Mutating a nanobody against a STAS domain-containing protein

Target, a STAS domain-containing protein: MKSDGRTHCEETYAPAISGHIDRGPEGASVYRQATRYDGTARLQASGEFDVDSVECLRRALADAHRDGATRIRLDLASVTFGDSSFLHVLVRAHSAFGTLVLARPLPAHLRRLFDLTGTTKMFHFEA

Starting nanobody, numbered sequentially along its chain: DVQLVESGGGLVQPGGSLRLSCAASESIFRFAIMAWYRQGPGEQRELVAVILDIGLTNYADSVKGRFTISRDNAKNMVYLLMSNLRPEDTAVYYCNRLFRGPWGQGTQVTVSS

Backbone model:
């Protein structure tokens, strides 16, 4: 029979989740959920990403990796604009970490960006 | 104080070659995906070639095998070597970061027999 506080904490069904929002100018943001027990970090980017705003995305990706994520799932469905600086951050994250997986579906403008730059084959997409 | 200056255009016969140059400020060039675009008479501006700072390149189907984009990161320069030029390559050519404005004056390439 287990009744002490430490035993109850170990049996808690709602683990502490440290969701974070990294915000950039003009409404750019990245919401990062705590790394799940299977090692997956889930990130959702929203808004416009350009040279002025993309740092919040770079930081969110770097923080997920630093926090020990073995798989980073990035959802881009709410991204309304992404330029070359946005693509650069994604390419660097893919190369540096090797754990980045892009969620489907992609907005049409991002599919176009990846196709025009020849980077579609580089990225890993969620099945 | 963003400066993108295109040069190297001119009049050339079909089958000829030209090398376009683009000088960019260091603040724009660093880590940028650079691109060449062109706009023919009465047409919309179209992407011709891209080059990432790590050297990866991609080309529009209409120019594959004939055009080569390159960059010199030490000089903040991007180049477009155009070979086997055709009349349909006639356009004003622009250099810029991918999907960015404002545009420079461009450099005119005219391919005419």
């Amino acid at each position: 029979m287990k009744s002490d506080g430490r035993t109850h904490c170990e049996e808690t069904y709602a683990p502490a989740i440290s969701g974070h929002i990294d915000r950039g100018p003009e409404g750019a943001s990245v919401y990062r959920q705590a790394t799940r027990y299977d090692g997956t970090a889930r990130l959702q980017a929203s808004g416009e990403f350009d040279v002025d705003s993309v740092e919040c995305l770079r930081r969110a990706l770097a923080d997920a990796h630093r926090d020990g994520a073995t798989r980073i799932r990035l959802d881009l469905a709410s991204v309304t604009f992404g330029d070359s600086s946005f693509l650069h951050v994604l390419v660097r994250a893919h190369s540096a970490f090797g754990t980045l997986v892009l969620a489907r579906p992609l907005p049409a403008h991002l599919r176009r960006l990846f196709d025009l730059t020849g980077t579609t084959k580089m990225f890993h997409f969620e099945a | 104080d963003v400066q993108l200056v295109e040069s190297g255009g001119g009049l050339v016969q079909p089958g000829g070659s030209l090398r376009l140059s683009c000088a960019a400020s260091e603040s724009i060039f660093r880590f940028a995906i650079m691109a060449w675009y062109r706009q023919g008479p009465g047409e919309q501006r179209e992407l011709v070639a891209v080059i990432l700072d790590i050297g990866l390149t991609n080309y529009a189907d209409s120019v594959k095998g004939r055009f080569t984009i390159s960059r010199d990161n030490a000089k903040n320069m991007v180049y477009l070597l155009m070979s086997n030029l055709r009349p349909e390559d006639t356009a004003v050519y622009y250099c810029n970061r991918l999907f960015r404005g404002p545009w420079g004056q461009g450099t005119q390439v005219t391919v005419s027999s």

Every structure and effect on binding here is a computed prediction, plausible but never measured.

1. The first design changes L to Y at position 52 in the binder's CDR2, where leucine rests against target V91. Effect on predicted target engagement: greatly reduced relative to the starting sequence, which remains the running best. The model cannot place the mutant reliably, so its contacts are unknown. A long, rigid phenol may be too bulky for this spot.

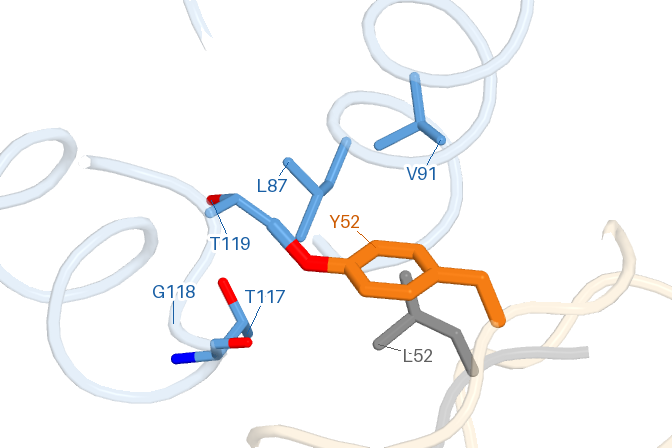
L to Y at position 52 near target L87, V91 and T117, with the old side chain gray, the new one orange and target residues blue. Dashes in these pictures mark polar contacts in a single prediction; the description keeps to bonds found in a majority of the models.

2. This design changes I to D at position 54, a CDR2 residue that only grazes target V91. Bottom line: poorer predicted binding, so I54 stays. No dependable pose emerges. Aspartate is costly to strip of water, and a valine neighbor probably offers nothing in return.

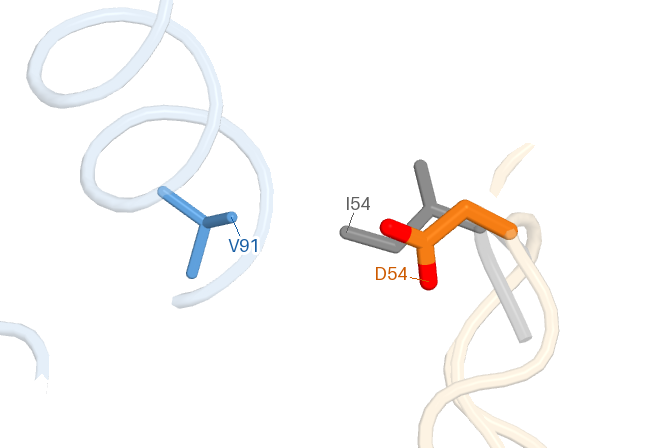
I to D at position 54, overlaid on the earlier design's pose beside target V91.

3. The same isoleucine, at the edge of target V91, is mutated from I to T at position 54. With threonine in the binder, predicted affinity falls, and the running best is unchanged. The placement is again uncertain. Threonine keeps the branched shape and carries no charge, which suggests that losing nonpolar surface is itself a cost here.

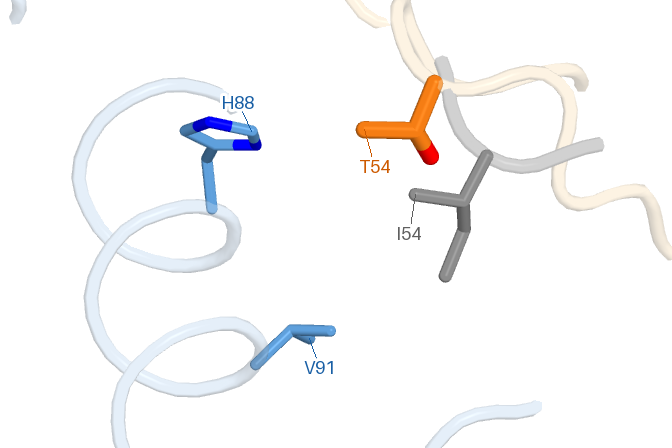
I to T at position 54, with target H88 and V91.

4. In CDR3, the mutation is F to M at position 99, where the ring lies against target L113 and L116. Effect on predicted engagement: improved, making this the running best. M99 keeps L116 and reaches target H109 and R112 as the pose shifts. Binder F31 trades target H88 for V51, and binder L52 gains L87 and T117. Binder I33 loses L87, and binder R100 loses its salt bridge to target D83. The flexible methionine may let the whole nanobody settle differently, enough to outweigh those losses.

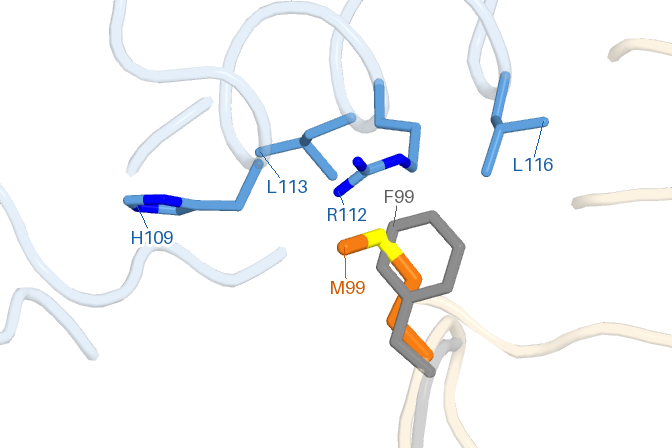
F to M at position 99, with the old binder overlaid on the new pose near target H109, R112, L113 and L116.

5. Three mutations come together: L to I at position 52, L to I at position 56 and L to V at position 98. Binder L52 contacts target L87 and T117, L56 brushes T119, and L98 in CDR3 sits on L116. Bottom line: weaker predicted binding, and none is kept. There is no trustworthy pose. All three remain hydrophobic, so altered shape is a plausible cause, but their effects cannot be separated.

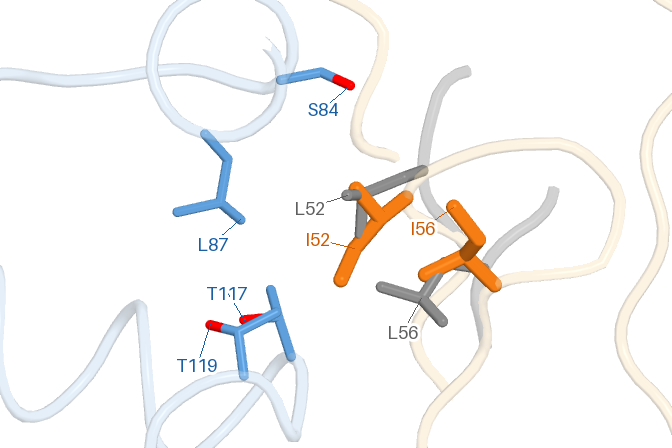
L to I at positions 52 and 56, overlaid on the earlier design's pose near target S84, L87, T117 and T119.

6. This design changes L to T at position 52, I to F at position 54 and L to M at position 56. Beforehand, L52 meets target L87 and T117, I54 meets H88, and L56 just reaches T119. When these go into the binder, predicted affinity rises, and all three join the running best. F54 spreads across L87, H88 and V91 on a target helix, M56 packs against T119 and M122, and T52 only skims S84, L87 and T117. Broader nonpolar coverage may explain the gain, perhaps with threonine making room, though no single mutation can take the credit.

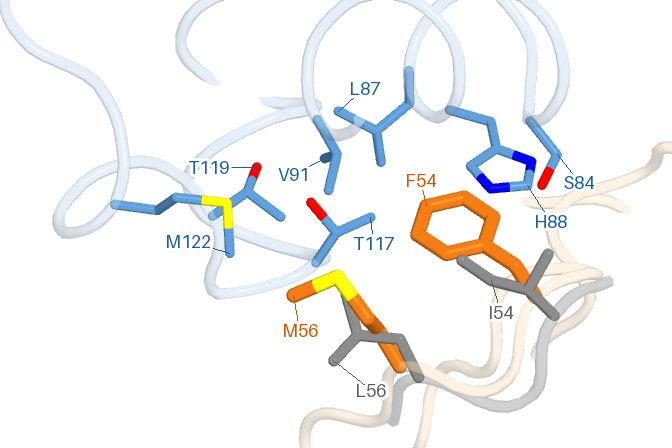
I to F at position 54 and L to M at position 56, with target L87, H88, V91, T119 and M122.

7. The mutation is L to Y at position 98, where the binder's leucine lies against target L116. Effect on predicted engagement: sharply reduced relative to the running best, so L98 stays. The model finds no convincing arrangement for the complex. The space beside L116 may suit a compact hydrocarbon better than a large ring tipped with a hydroxyl.

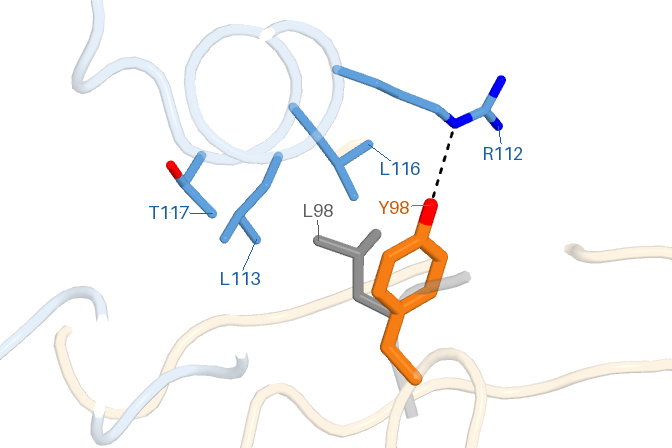
L to Y at position 98, with target R112, L113, L116 and T117.

8. This design pairs F to W at position 31 in CDR1 with L to P at position 98. F31 touches target V51 and makes a backbone-to-backbone hydrogen bond with S84, while L98 touches L116. Bottom line: better predicted binding, and both carry forward in the running best. W31 keeps V51 without the hydrogen bond, and P98 keeps L116. Binder V50 moves from target T117 to L116, I33 loses T117, and M99 loses R112. These contacts do not explain the gain. Proline might stiffen CDR3, or tryptophan might cover V51 more fully, but neither is tested alone.

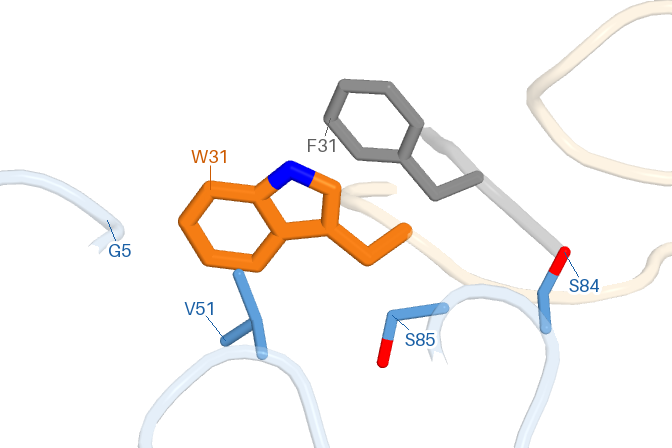
F to W at position 31, with target G5, V51, S84 and S85.

9. The mutations are T to L at position 52, F to S at position 54 and P to L at position 98. In the running best, T52 contacts target T117, F54 covers L87, H88 and V91, and P98 contacts L116. With all three in the binder, predicted affinity drops steeply, and they are discarded. No reliable pose is found. Serine cannot cover the helix as a ring does, which fits the earlier polar replacements at 54, although the two restored leucines may also contribute.

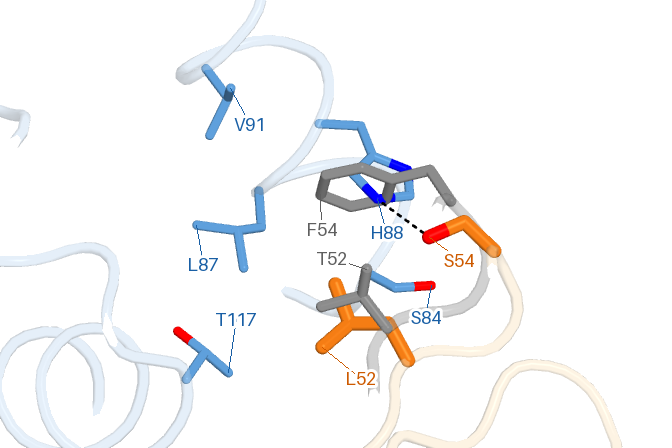
T to L at position 52 and F to S at position 54, with target S84, L87, H88, V91 and T117.

10. This design combines T to L at position 52 with M to L at position 99. T52 rests on target T117, while M99 by now has no consistent target contact. Effect on predicted engagement: reduced, leaving the running best as it is. L52 contacts L87 and T117, and L99 reaches L116. Binder I33 gains target L113 and T117, and V50 gains T117, while M56 loses T119. The added packing does not account for the decline, and either mutation could be responsible. More contact need not mean a better fit.

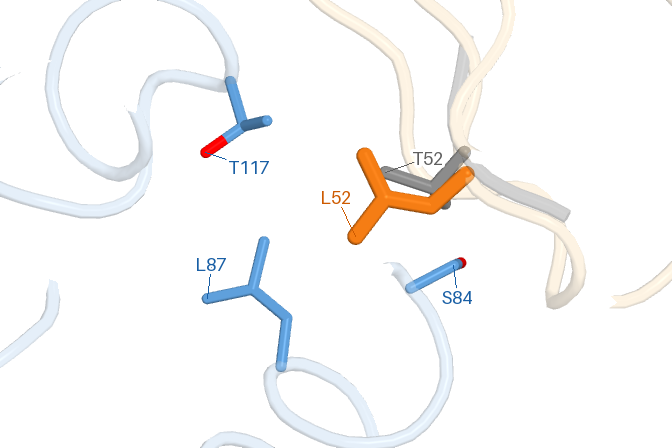
T to L at position 52, with target S84, L87 and T117.

11. In CDR2, the mutation is N to M at position 58. The binder's asparagine hydrogen-bonds to the backbone of target D115 and L116 and packs against L116, T117 and G118. Bottom line: poorer predicted binding, so N58 stays. M58 still touches L116 and T117 but loses G118 and the hydrogen bonds. Backbone carbonyls near the end of a helix often need a donor, which an amide supplies and methionine cannot.

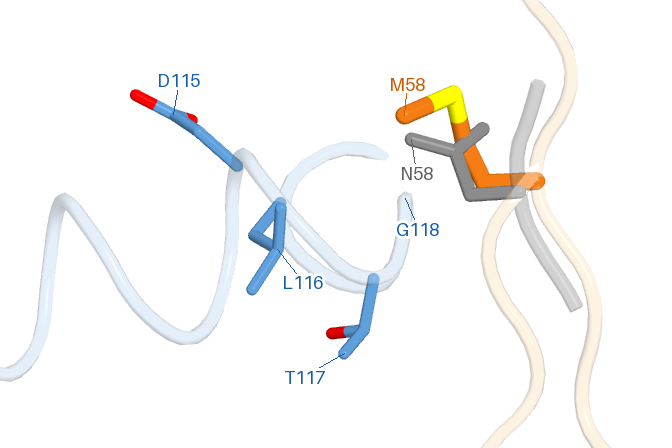
N to M at position 58, with target D115, L116, T117 and G118.

12. This design changes F to T at position 54 and N to A at position 58. F54 lies across target L87, H88 and V91, and N58 bonds to the backbone of D115 and L116. When both go into the binder, predicted affinity falls a long way, and neither is retained. The model gives no credible pose. Removing a broad nonpolar face and a polar anchor probably weakens two parts of the interface at once, in unknown proportions.

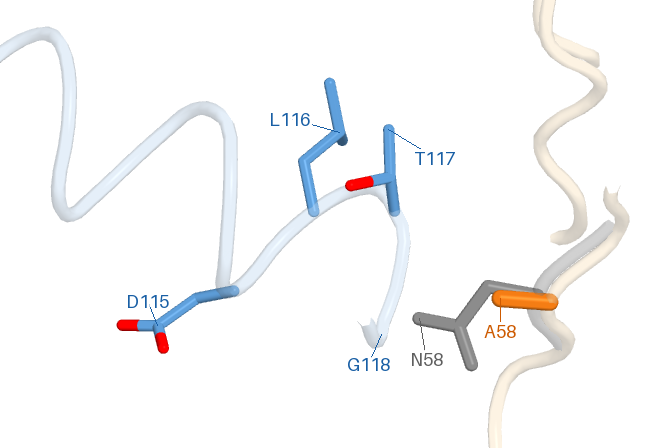
N to A at position 58, overlaid on the earlier design's pose near target D115, L116, T117 and G118.

13. The mutation is N to S at position 58, replacing the amide that bonds to the backbone of target D115 and L116. Effect on predicted engagement: reduced relative to the running best, which keeps N58. S58 touches only T117. Serine can donate a hydrogen bond, but it is probably too short to reach the same backbone atoms, so polarity alone seems insufficient.

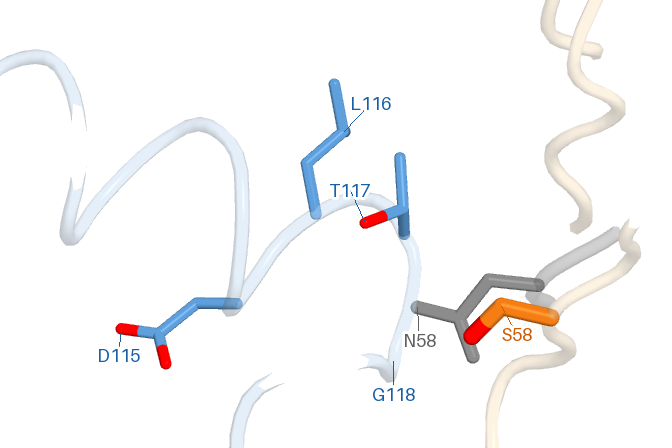
N to S at position 58, with target D115, L116, T117 and G118.

14. This design pairs V to E at position 50 in CDR2 with N to S at position 58. V50 sits against target L116, and N58 bonds to the backbone of D115 and L116. Bottom line: much poorer predicted binding, and the pair is dropped. The pose cannot be determined with confidence. Since serine alone costs less, glutamate likely adds to the damage by pressing a charge against a leucine.

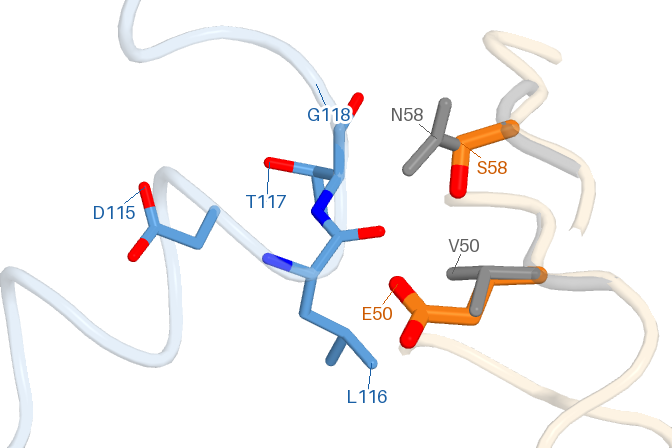
N to S at position 58 and V to E at position 50, overlaid on the earlier design's pose near target D115, L116, T117 and G118.

15. The mutation is N to V at position 58, where asparagine spans target D115 to G118 through hydrogen bonds and packing. With valine in the binder, predicted affinity falls sharply, and the running best stands. V58 retains only T117. Like methionine and serine, it loses the backbone bonds. Its branching may also fit poorly, though the contacts do not show why it fares worse than serine.

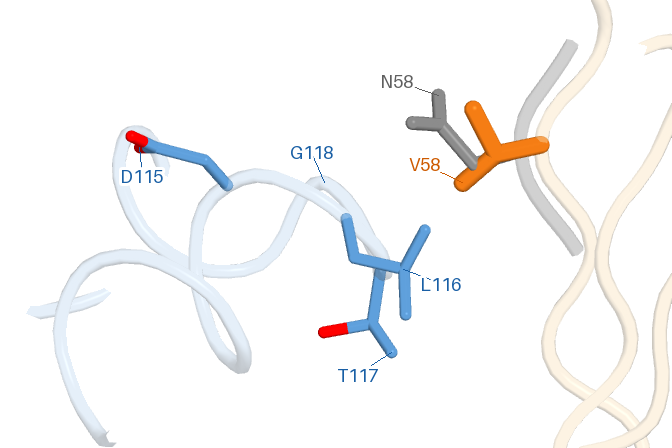
N to V at position 58, with target D115, L116, T117 and G118.

16. This design changes I to H at position 33 in CDR1, T to Q at position 52 and F to N at position 54. I33 touches target S84, T52 touches T117, and F54 covers L87, H88 and V91. Effect on predicted engagement: greatly reduced, so none carries forward. No dependable placement emerges. The new polar side chains probably suit this largely nonpolar surface badly, but the loss cannot be assigned to any one of them.

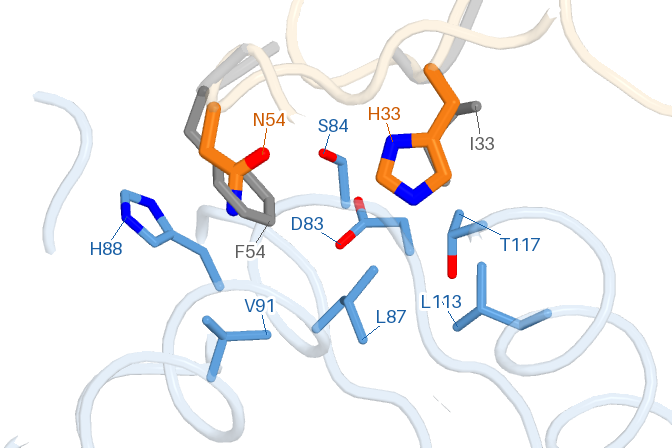
I to H at position 33 and F to N at position 54, overlaid on the earlier design's pose near target S84, L87, H88 and V91.

The best design overall is design 8, which carries W31, T52, F54, M56, P98 and M99. It is predicted to bind far better than the starting nanobody, with moderate confidence in the modelled interface.

Final sequence: DVQLVESGGGLVQPGGSLRLSCAASESIFRWAIMAWYRQGPGEQRELVAVITDFGMTNYADSVKGRFTISRDNAKNMVYLLMSNLRPEDTAVYYCNRPMRGPWGQGTQVTVSS

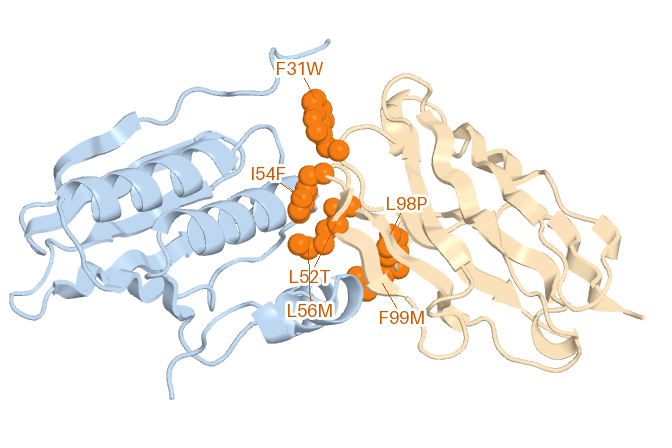
The whole final complex, with the target pale blue, the binder pale orange and the side chains that differ from the start as orange spheres.

Against this target, the predictions favor nonpolar coverage of its helices together with a precise polar anchor. The clearest preference is for asparagine at binder position 58, bonding to the backbone of target D115 and L116. Methionine, serine and valine each fare worse there. At 54, the predictions favor an aromatic ring across target L87, H88 and V91, and every design with a small polar or charged residue at that position loses ground.

Around these, the favored binder has compact nonpolar V50 and P98 against target L116, a small T52 against T117, and a flexible M56 reaching V91, T119 and M122. Binder W31 covers target V51, while I33 packs against target S84 and D53 hydrogen-bonds to it. The choices at 31, 52, 54, 56 and 98 arrive in groups, so their individual benefits are uncertain. Methionine at 99 helps on its own, possibly by shifting the pose, though it ends without a steady contact. The predictions argue against tyrosine at 52 or 98, a charge at 50, and trading the backbone hydrogen bonds at 58 for nonpolar packing.